# Antibody swaps against a Flavobacteriaceae helix-turn-helix protein

The target, a helix-turn-helix protein or domain from Flavobacteriaceae: MLTKSEENKILTELGKRVRELREQKNVTQYNLATDAEISKNQVGRLERGEYKVSIITLVKLGKALDVDFREFFKYL

The starting antibody Fv: VH: QVQLVQSGAEVKKPGASVKVSCKAFGYSISDHTTHWVRQAPGQGLEWVGWIYRNRGTTRYAQKFQGRVTMTRDTSISTAYMELSRLRSDDTAVYYCARMRLSSLNVLDSWGQGTMVTVSS VL: DIQMTQSPSSVSASVGDRVTIACQASQYIFDNLNWYQQRPGKAPQLLIYAATNLESGVPSRFSGSGSGTDFTLTINSLQPEDFATYYCQQGRNGPVTFGGGTKLEIK

The two are predicted to dock like this:
Amino acid sequence: MLTKSEENKILTELGKRVRELREQKNVTQYNLATDAEISKNQVGRLERGEYKVSIITLVKLGKALDVDFREFFKYL
Amino acid sequence: QVQLVQSGAEVKKPGASVKVSCKAFGYSISDHTTHWVRQAPGQGLEWVGWIYRNRGTTRYAQKFQGRVTMTRDTSISTAYMELSRLRSDDTAVYYCARMRLSSLNVLDSWGQGTMVTVSS
Amino acid sequence: DIQMTQSPSSVSASVGDRVTIACQASQYIFDNLNWYQQRPGKAPQLLIYAATNLESGVPSRFSGSGSGTDFTLTINSLQPEDFATYYCQQGRNGPVTFGGGTKLEIK
Repeated sequence: MLTKSEENKILTELGKRVRELREQKNVTQYNLATDAEISKNQVGRLERGEYKVSIITLVKLGKALDVDFREFFKYL
Repeated sequence: QVQLVQSGAEVKKPGASVKVSCKAFGYSISDHTTHWVRQAPGQGLEWVGWIYRNRGTTRYAQKFQGRVTMTRDTSISTAYMELSRLRSDDTAVYYCARMRLSSLNVLDSWGQGTMVTVSS
Repeated sequence: DIQMTQSPSSVSASVGDRVTIACQASQYIFDNLNWYQQRPGKAPQLLIYAATNLESGVPSRFSGSGSGTDFTLTINSLQPEDFATYYCQQGRNGPVTFGGGTKLEIK
């Protein structure tokens, strides 16, 4: 059973990895959002760990960043 | 079959510029990120930079920032690297390499290399 | 930048020998480590990707192992065509960085 604390840690670490990969590629939050077909606000919240992201959204982000979306979980 | 064919060897004087071309066969140059890597005679491999498949944005190694420009022409499936203000220590073989889709910098196809000689 | 340290810088071996080449990253790179073979006068060729996966067409005598910061390329039963220089390359972060290379020479 996940505690609230464990849930928050997962979302925070996931968001940090998305940001790392985006910054590595020199991609703005705006351009990532456009390429992944989600809102810029969603990208910002995701990167701060404030949003329970769906697997489909992670696949979209992976395609937009040209990485396998499983890279987002390597820190977990 | 995937193949990258580069322009021929160049001899340049210090202070000049060189532009190396890299033509993609078997795929469109705009579908993959293209990396540029150089190798000085008898030395190892050194990353110069990339031109990203999305939007053609570029990233350069810090030592080349301000002297290198990477571009592409999708109509002829060709990537370019231009290095300016050449110095003798820029003498090297320059390679283009294709990044595998959905990978973290896996370089799965390489051009034959272009020797650039900068004579002092 | 992530620095890649390869050892040894050169090794002398005979056909049929087993050779092990080490690569160490200055930072944790998970399995984001690729190996390339460069024959004299030729471009590098991808040998192994993501630490352990053989590229299509690469003989099974090549294998990769390791994760995190310490990685190994092993060549079993060396063949004449294996005498070349081998490079590791981290793929986790740009700028992309390569090891210094290991030259494998015939004894």

Antibody residues are marked HC (heavy chain) or LC (light chain), and unmarked residues are the target's. Numbering is sequential along each chain.

The site spans helices and loops in two stretches, R17 to D35 and K63 to L76. It mixes charged side chains, including D35, D66 and K74, with hydrophobic ones such as L21, V27 and L65.

Each step modifies the parent, the best design so far. All structures and outcomes are computed predictions, untested by experiment.

## Step 1: HC R53Y and HC R59W

Q: What happens when two CDR-H2 arginines become aromatic?

A: Predicted binding is far weaker, so the parent stays. In the parent, HC R53 forms a salt bridge with D66 and HC R59 hydrogen-bonds to the Q24 backbone. The variant cannot be placed reliably, so blaming the loss of either contact is an inference.

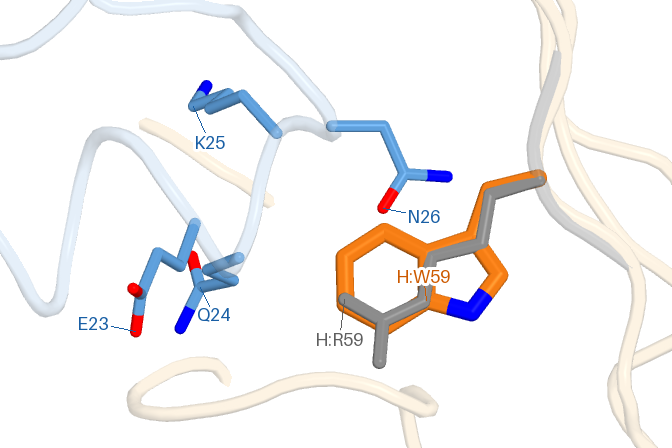
HC R59W overlaid on the parent's pose near target E23 to N26, with the old side chain gray, the new one orange and target residues blue. Only one of the repeated predictions is pictured each time, with dashes for its possible hydrogen bonds; a bond that most other predictions lack is treated as absent in the text.

## Step 2: HC Y52W and HC S102R

Q: How do larger side chains fare in CDR-H2 and CDR-H3?

A: The pair is predicted to be harmless, but is not kept. HC W52 covers K25, V27 and L65 as tyrosine does, without its hydrogen bonds to the A64 and L65 backbone. HC R102 gains contact with V67 but loses a backbone bond to D68.

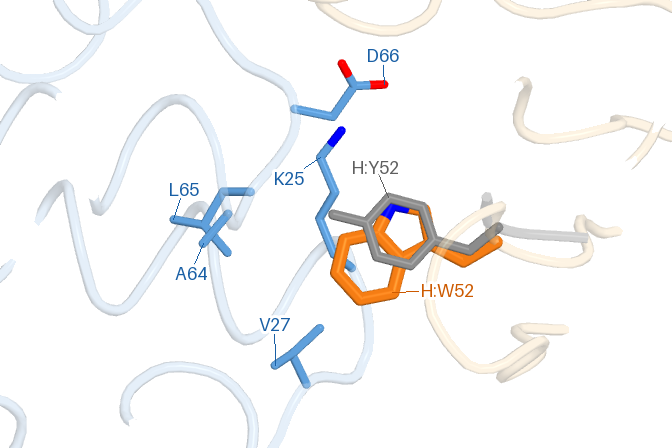
HC Y52W with target K25, V27, A64, L65 and D66.

## Step 3: LC N93S

Q: What does shortening this CDR-L3 asparagine to serine do?

A: Expected affinity is about the same, and the parent stays. Asparagine hydrogen-bonds to Q24 while serine hardly reaches it, suggesting that this bond contributes little.

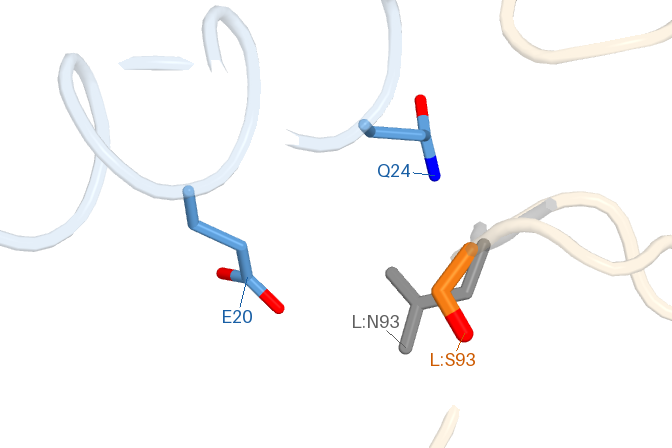
LC N93S near target E20 and Q24.

## Step 4: LC F30W

Q: What comes of a larger ring in CDR-L1?

A: The swap is computed to be neutral and is set aside. Phenylalanine rests against K74 and Y75, tryptophan only against Y75. A possible repulsion between LC R92 and R17 also disappears.

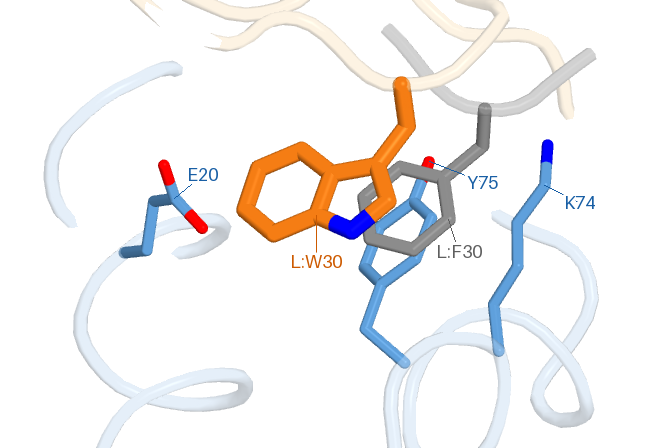
LC F30W near target E20, K74 and Y75.

## Step 5: HC R55N

Q: What if this CDR-H2 arginine becomes a short, neutral asparagine?

A: It is predicted to impair binding severely and is dropped. The arginine lies against N31 and pairs with D35. No trustworthy pose emerges for the variant, but asparagine is plausibly too short to do either.

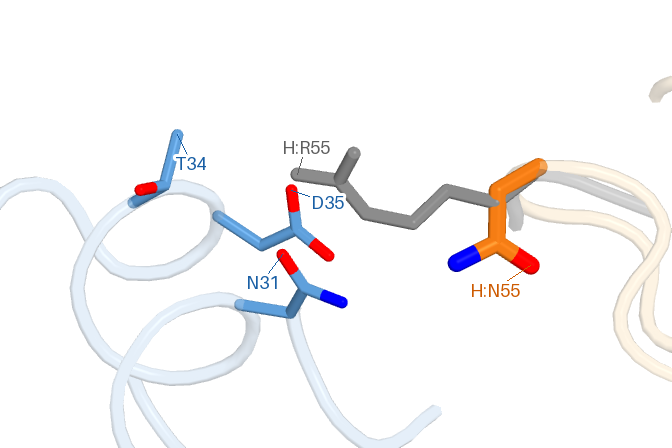
HC R55N overlaid on the parent's pose near target N31, T34 and D35.

## Step 6: HC Y52F and HC L101K

Q: What follows from removing a CDR-H2 hydroxyl and adding a CDR-H3 charge?

A: The pair is expected to enhance affinity greatly, and this variant becomes the parent. HC F52 gives up tyrosine's hydrogen bonds, keeps K25, V27 and L65, and adds contact with D66. HC T57 gains a bond to the K25 backbone.

Like the leucine it replaces, HC K101 only grazes D66, though its charge may suit that acidic neighborhood. Neither swap is tested alone, so the credit cannot be assigned.

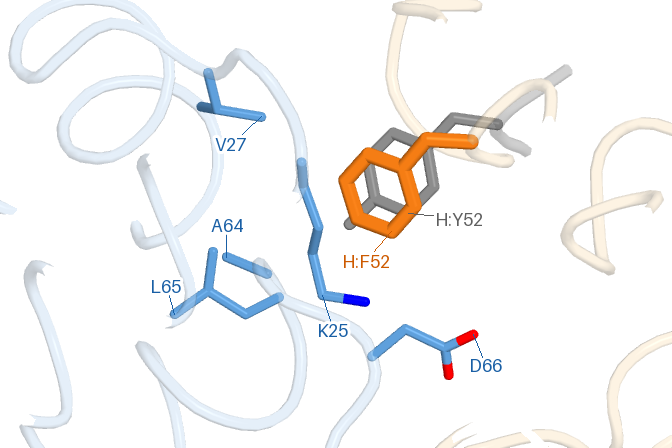
HC Y52F with target K25, V27, A64, L65 and D66.

## Step 7: HC R55Y

Q: How does tyrosine compare with arginine here?

A: Predicted binding barely changes, and the parent stays. Tyrosine replaces the D35 salt bridge with a hydrogen bond, lies against V27 and N31, and bonds to the N31 backbone. Reach and hydrogen bonding may therefore matter more here than charge.

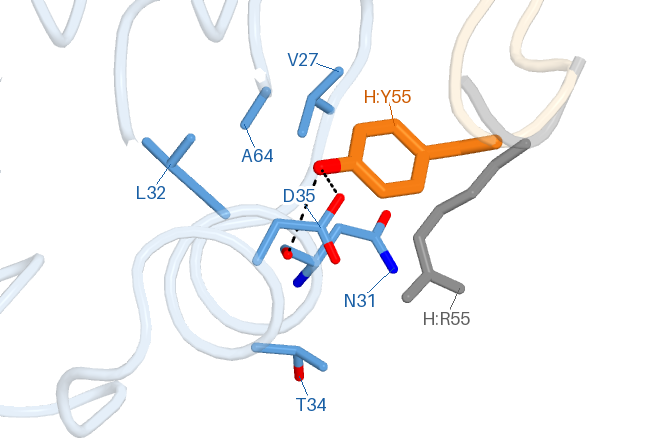
HC R55Y with target V27, N31 and D35.

## Step 8: LC G94L

Q: What happens when a CDR-L3 glycine becomes leucine?

A: The swap is computed to be strongly favorable and is carried forward. Glycine offers Q24 a backbone hydrogen bond, whereas leucine packs against it. Elsewhere, HC L104 meets L21 and LC N32 bonds to E71, while LC R92 releases Y75 and LC N93 loses its Q24 bond. The benefit may come from this wider resettling as well as the added packing.

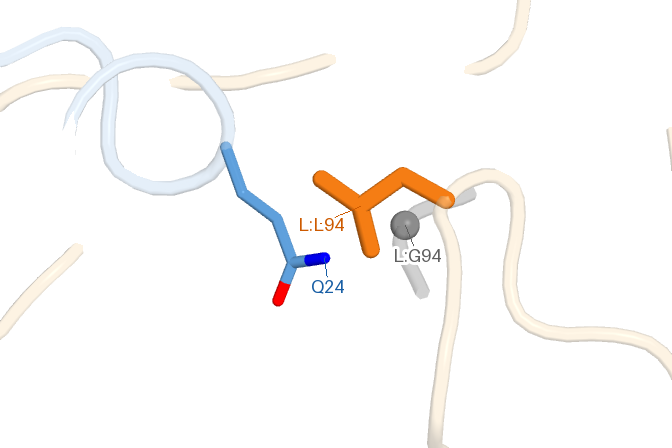
LC G94L beside target Q24.

## Step 9: HC S102Y and LC F30H

Q: What do a CDR-H3 tyrosine and a CDR-L1 histidine do together?

A: They leave expected affinity essentially unchanged and are not kept. HC Y102 retains the backbone bonds to D66 and D68 and adds packing against K63, D66 and V67. LC H30 holds K74 and Y75 but loses L76, which the parent's phenylalanine now reaches. Extra contacts need not make a better design.

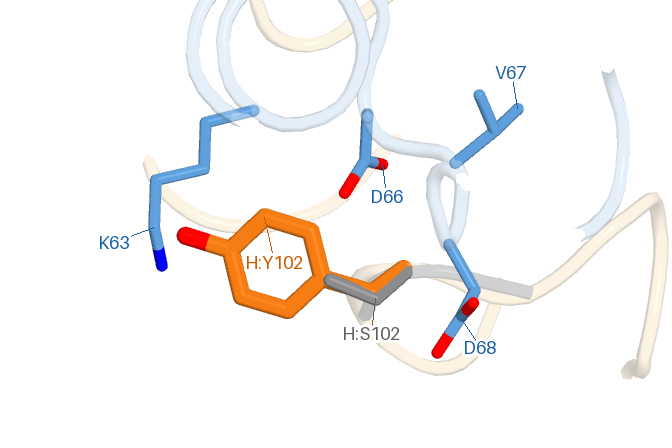
HC S102Y with target K63, D66, V67 and D68.

## Step 10: LC F30Y and LC L94A

Q: What if the CDR-L1 ring gains a hydroxyl while the CDR-L3 leucine shrinks?

A: Together they are predicted to be harmless, and the parent stays. LC Y30 loses L76, while LC A94 still touches Q24 and adds a backbone bond to it. HC L104 leaves L21, but a new salt bridge from LC R92 to E71 may compensate.

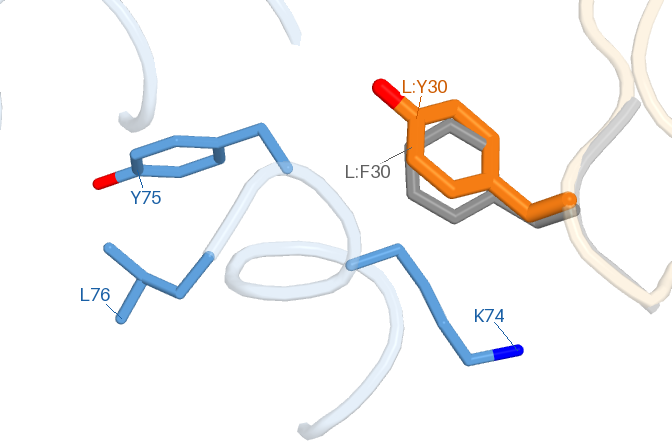
LC F30Y near target K74, Y75 and L76.

## Step 11: HC R55N

Q: How does this asparagine fare in the current parent?

A: It is expected to reduce affinity and is dropped again. Asparagine makes no lasting target contact, forfeiting N31 and D35, and HC T57 slips off N26. With steps 5 and 7, this suggests that the position needs a long side chain.

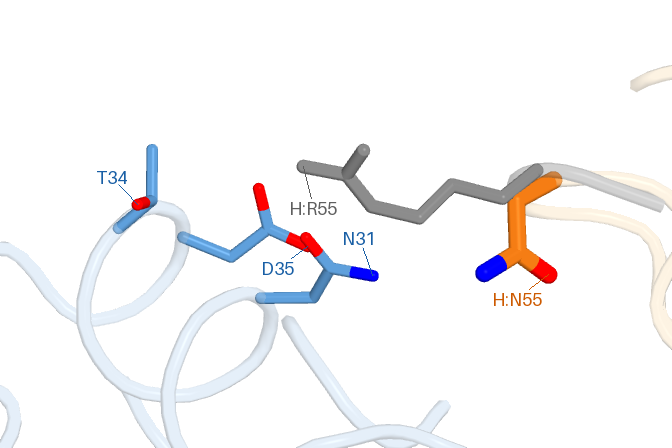
HC R55N near target N31, T34 and D35.

## Step 12: HC R53E

Q: What does reversing this CDR-H2 charge do?

A: Predicted binding is much weaker, so arginine stays. It bonds to the K63 backbone and forms a salt bridge with D66, whereas glutamate finds no stable partner and is probably repelled by D66. Neighboring HC N54 also loses its bond to the A64 backbone.

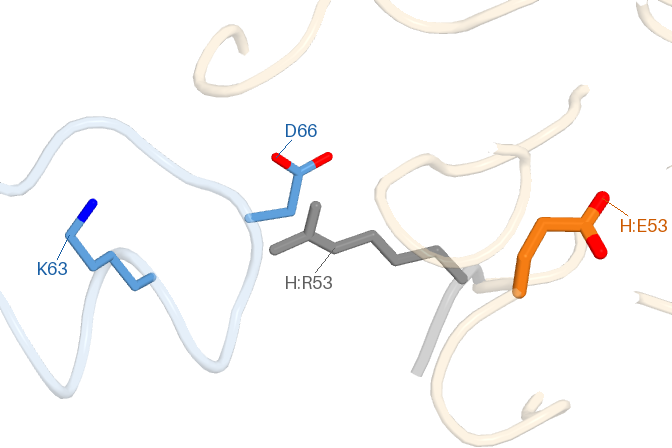
HC R53E near target K63 and D66.

## Step 13: HC T57R and LC L94A

Q: How does another CDR-H2 arginine combine with the CDR-L3 alanine?

A: The combination is predicted to be very harmful and is discarded. HC T57 bonds to the K25 backbone and touches N26. Arginine abandons both for V27, N31 and D35, and HC R55 loses its N31 packing. LC A94 only brushes Q24. Since step 10 tolerates that alanine, suspicion falls on the arginine, though it is not isolated.

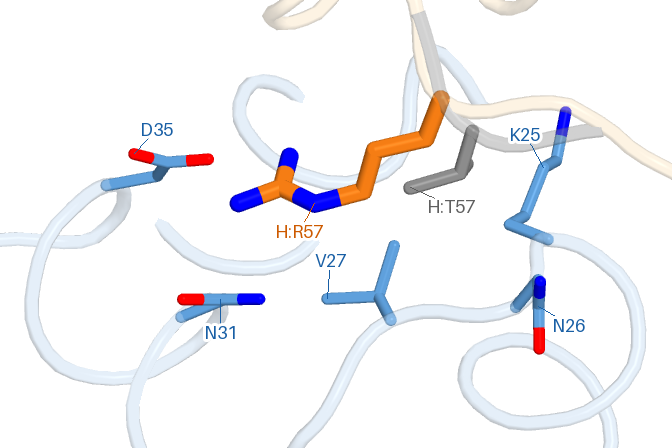
HC T57R with target K25, N26, V27, N31 and D35.

## Step 14: HC F52I and HC K101I

Q: What if both positions from step 6 become isoleucine?

A: This is computed to be highly unfavorable, and the parent stays. The variant's pose is too uncertain to read contacts from. Isoleucine may fail to span K25, V27, L65 and D66 as the ring does, and removing the lysine near D66 may also matter.

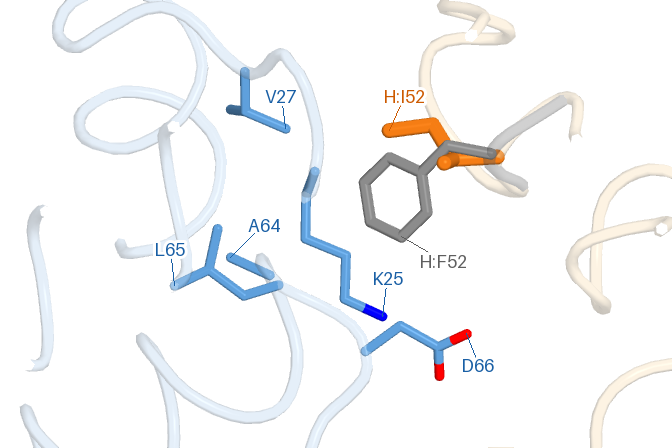
HC F52I near target K25, V27, L65 and D66.

## Step 15: HC S102G and HC L104V

Q: What comes of trimming two CDR-H3 side chains?

A: The trimming is predicted to impair binding and is not kept. HC G102 preserves the backbone bonds to D66 and D68, while HC V104 keeps E71 but loses L21. Reduced hydrophobic contact, a more flexible loop or both could be responsible.

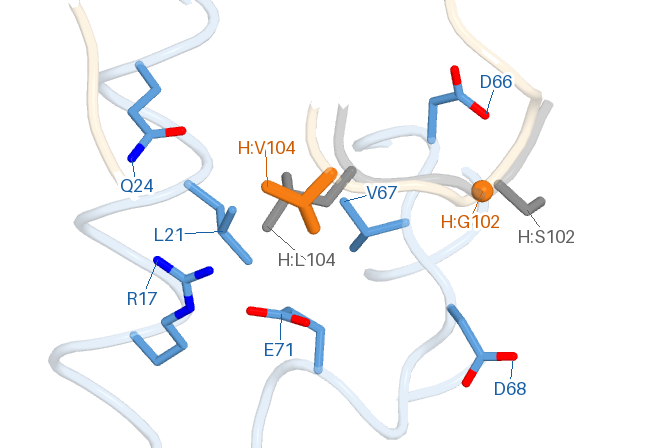
HC S102G and HC L104V with target L21, D66, D68 and E71.

## Step 16: HC T57R and HC M99Q

Q: How does the arginine from step 13 fare alongside a CDR-H3 glutamine?

A: Expected affinity falls sharply, so the parent stays. HC R57 again trades K25 and N26 for N31 and D35, and HC R55 again loses its N31 packing. HC Q99, like methionine, scarcely meets K25 and D66. The repeated pattern suggests that the two arginines compete for one patch.

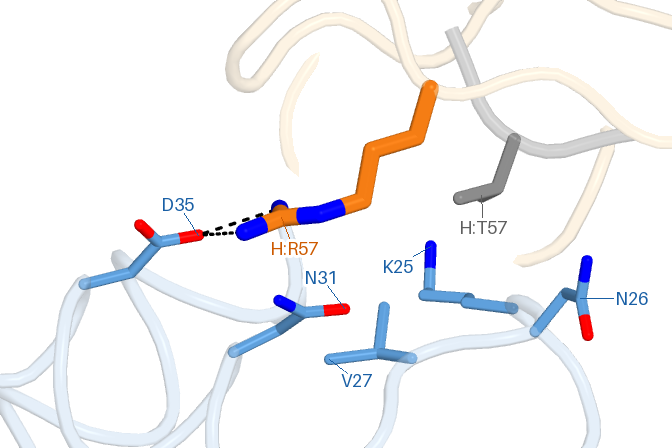
HC T57R near target K25, N26, N31 and D35.

## Step 17: HC W50Q and HC S103K

Q: What do a CDR-H2 glutamine and a CDR-H3 lysine do together?

A: They are predicted to improve binding, and both are kept. HC Q50 exchanges tryptophan's K25 packing for a hydrogen bond to the Q24 backbone. HC K103, like serine, makes little contact, though its charge may complement D66. Elsewhere, HC M99 settles against D66, HC L104 reaches V67 and HC N105 bonds to Q24. Either swap could drive the gain.

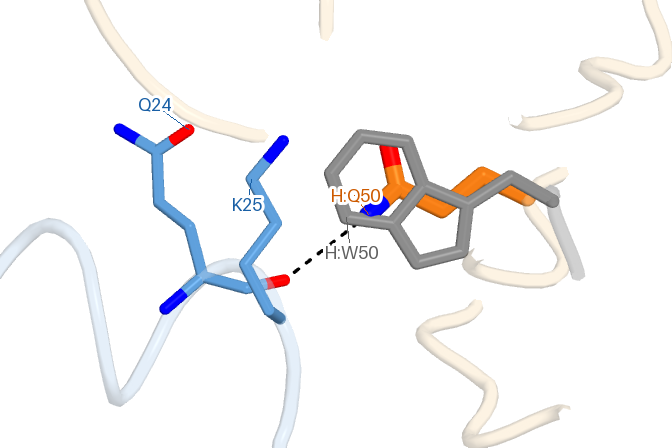
HC W50Q beside target Q24 and K25.

## The resulting design

The best design comes from step 17 and carries HC W50Q, HC Y52F, HC L101K, HC S103K and LC G94L. Its interface is modelled with confidence, and its predicted binding is far stronger than the starting antibody's.

Its sequence: VH: QVQLVQSGAEVKKPGASVKVSCKAFGYSISDHTTHWVRQAPGQGLEWVGQIFRNRGTTRYAQKFQGRVTMTRDTSISTAYMELSRLRSDDTAVYYCARMRKSKLNVLDSWGQGTMVTVSS VL: DIQMTQSPSSVSASVGDRVTIACQASQYIFDNLNWYQQRPGKAPQLLIYAATNLESGVPSRFSGSGSGTDFTLTINSLQPEDFATYYCQQGRNLPVTFGGGTKLEIK

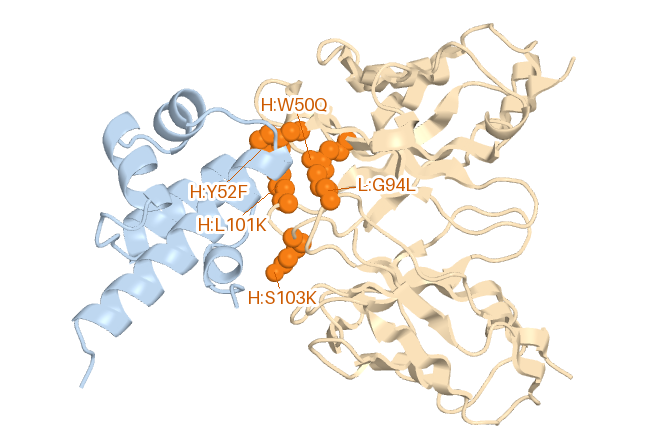
The final complex, with the target pale blue, the antibody pale orange and side chains that differ from the start as orange spheres.

## What this target wants

The predictions favor an interface anchored by CDR-H2: phenylalanine at HC 52 across K25, V27, L65 and D66, arginine at HC 53 facing D66, and a long hydrogen-bonding side chain at HC 55, arginine or tyrosine, reaching N31 and D35. Glutamine at HC 50 and lysines at HC 101 and HC 103 belong to favorable pairs, as does that phenylalanine, so their individual worth is unknown.

CDR-H3 contributes backbone bonds from HC 102 and leucine packing from HC 104. Against Q24, leucine is favored over glycine at LC 94, with alanine tolerated in one pairing. LC 30 accepts several aromatic rings, and LC 93 accepts serine.

The predictions argue against an acid at HC 53 and a short side chain at HC 55. On evidence from paired swaps only, they also discourage arginine at HC 57, aromatics at HC 53 and HC 59, isoleucines at HC 52 and HC 101, and trimming HC 102 and HC 104 together.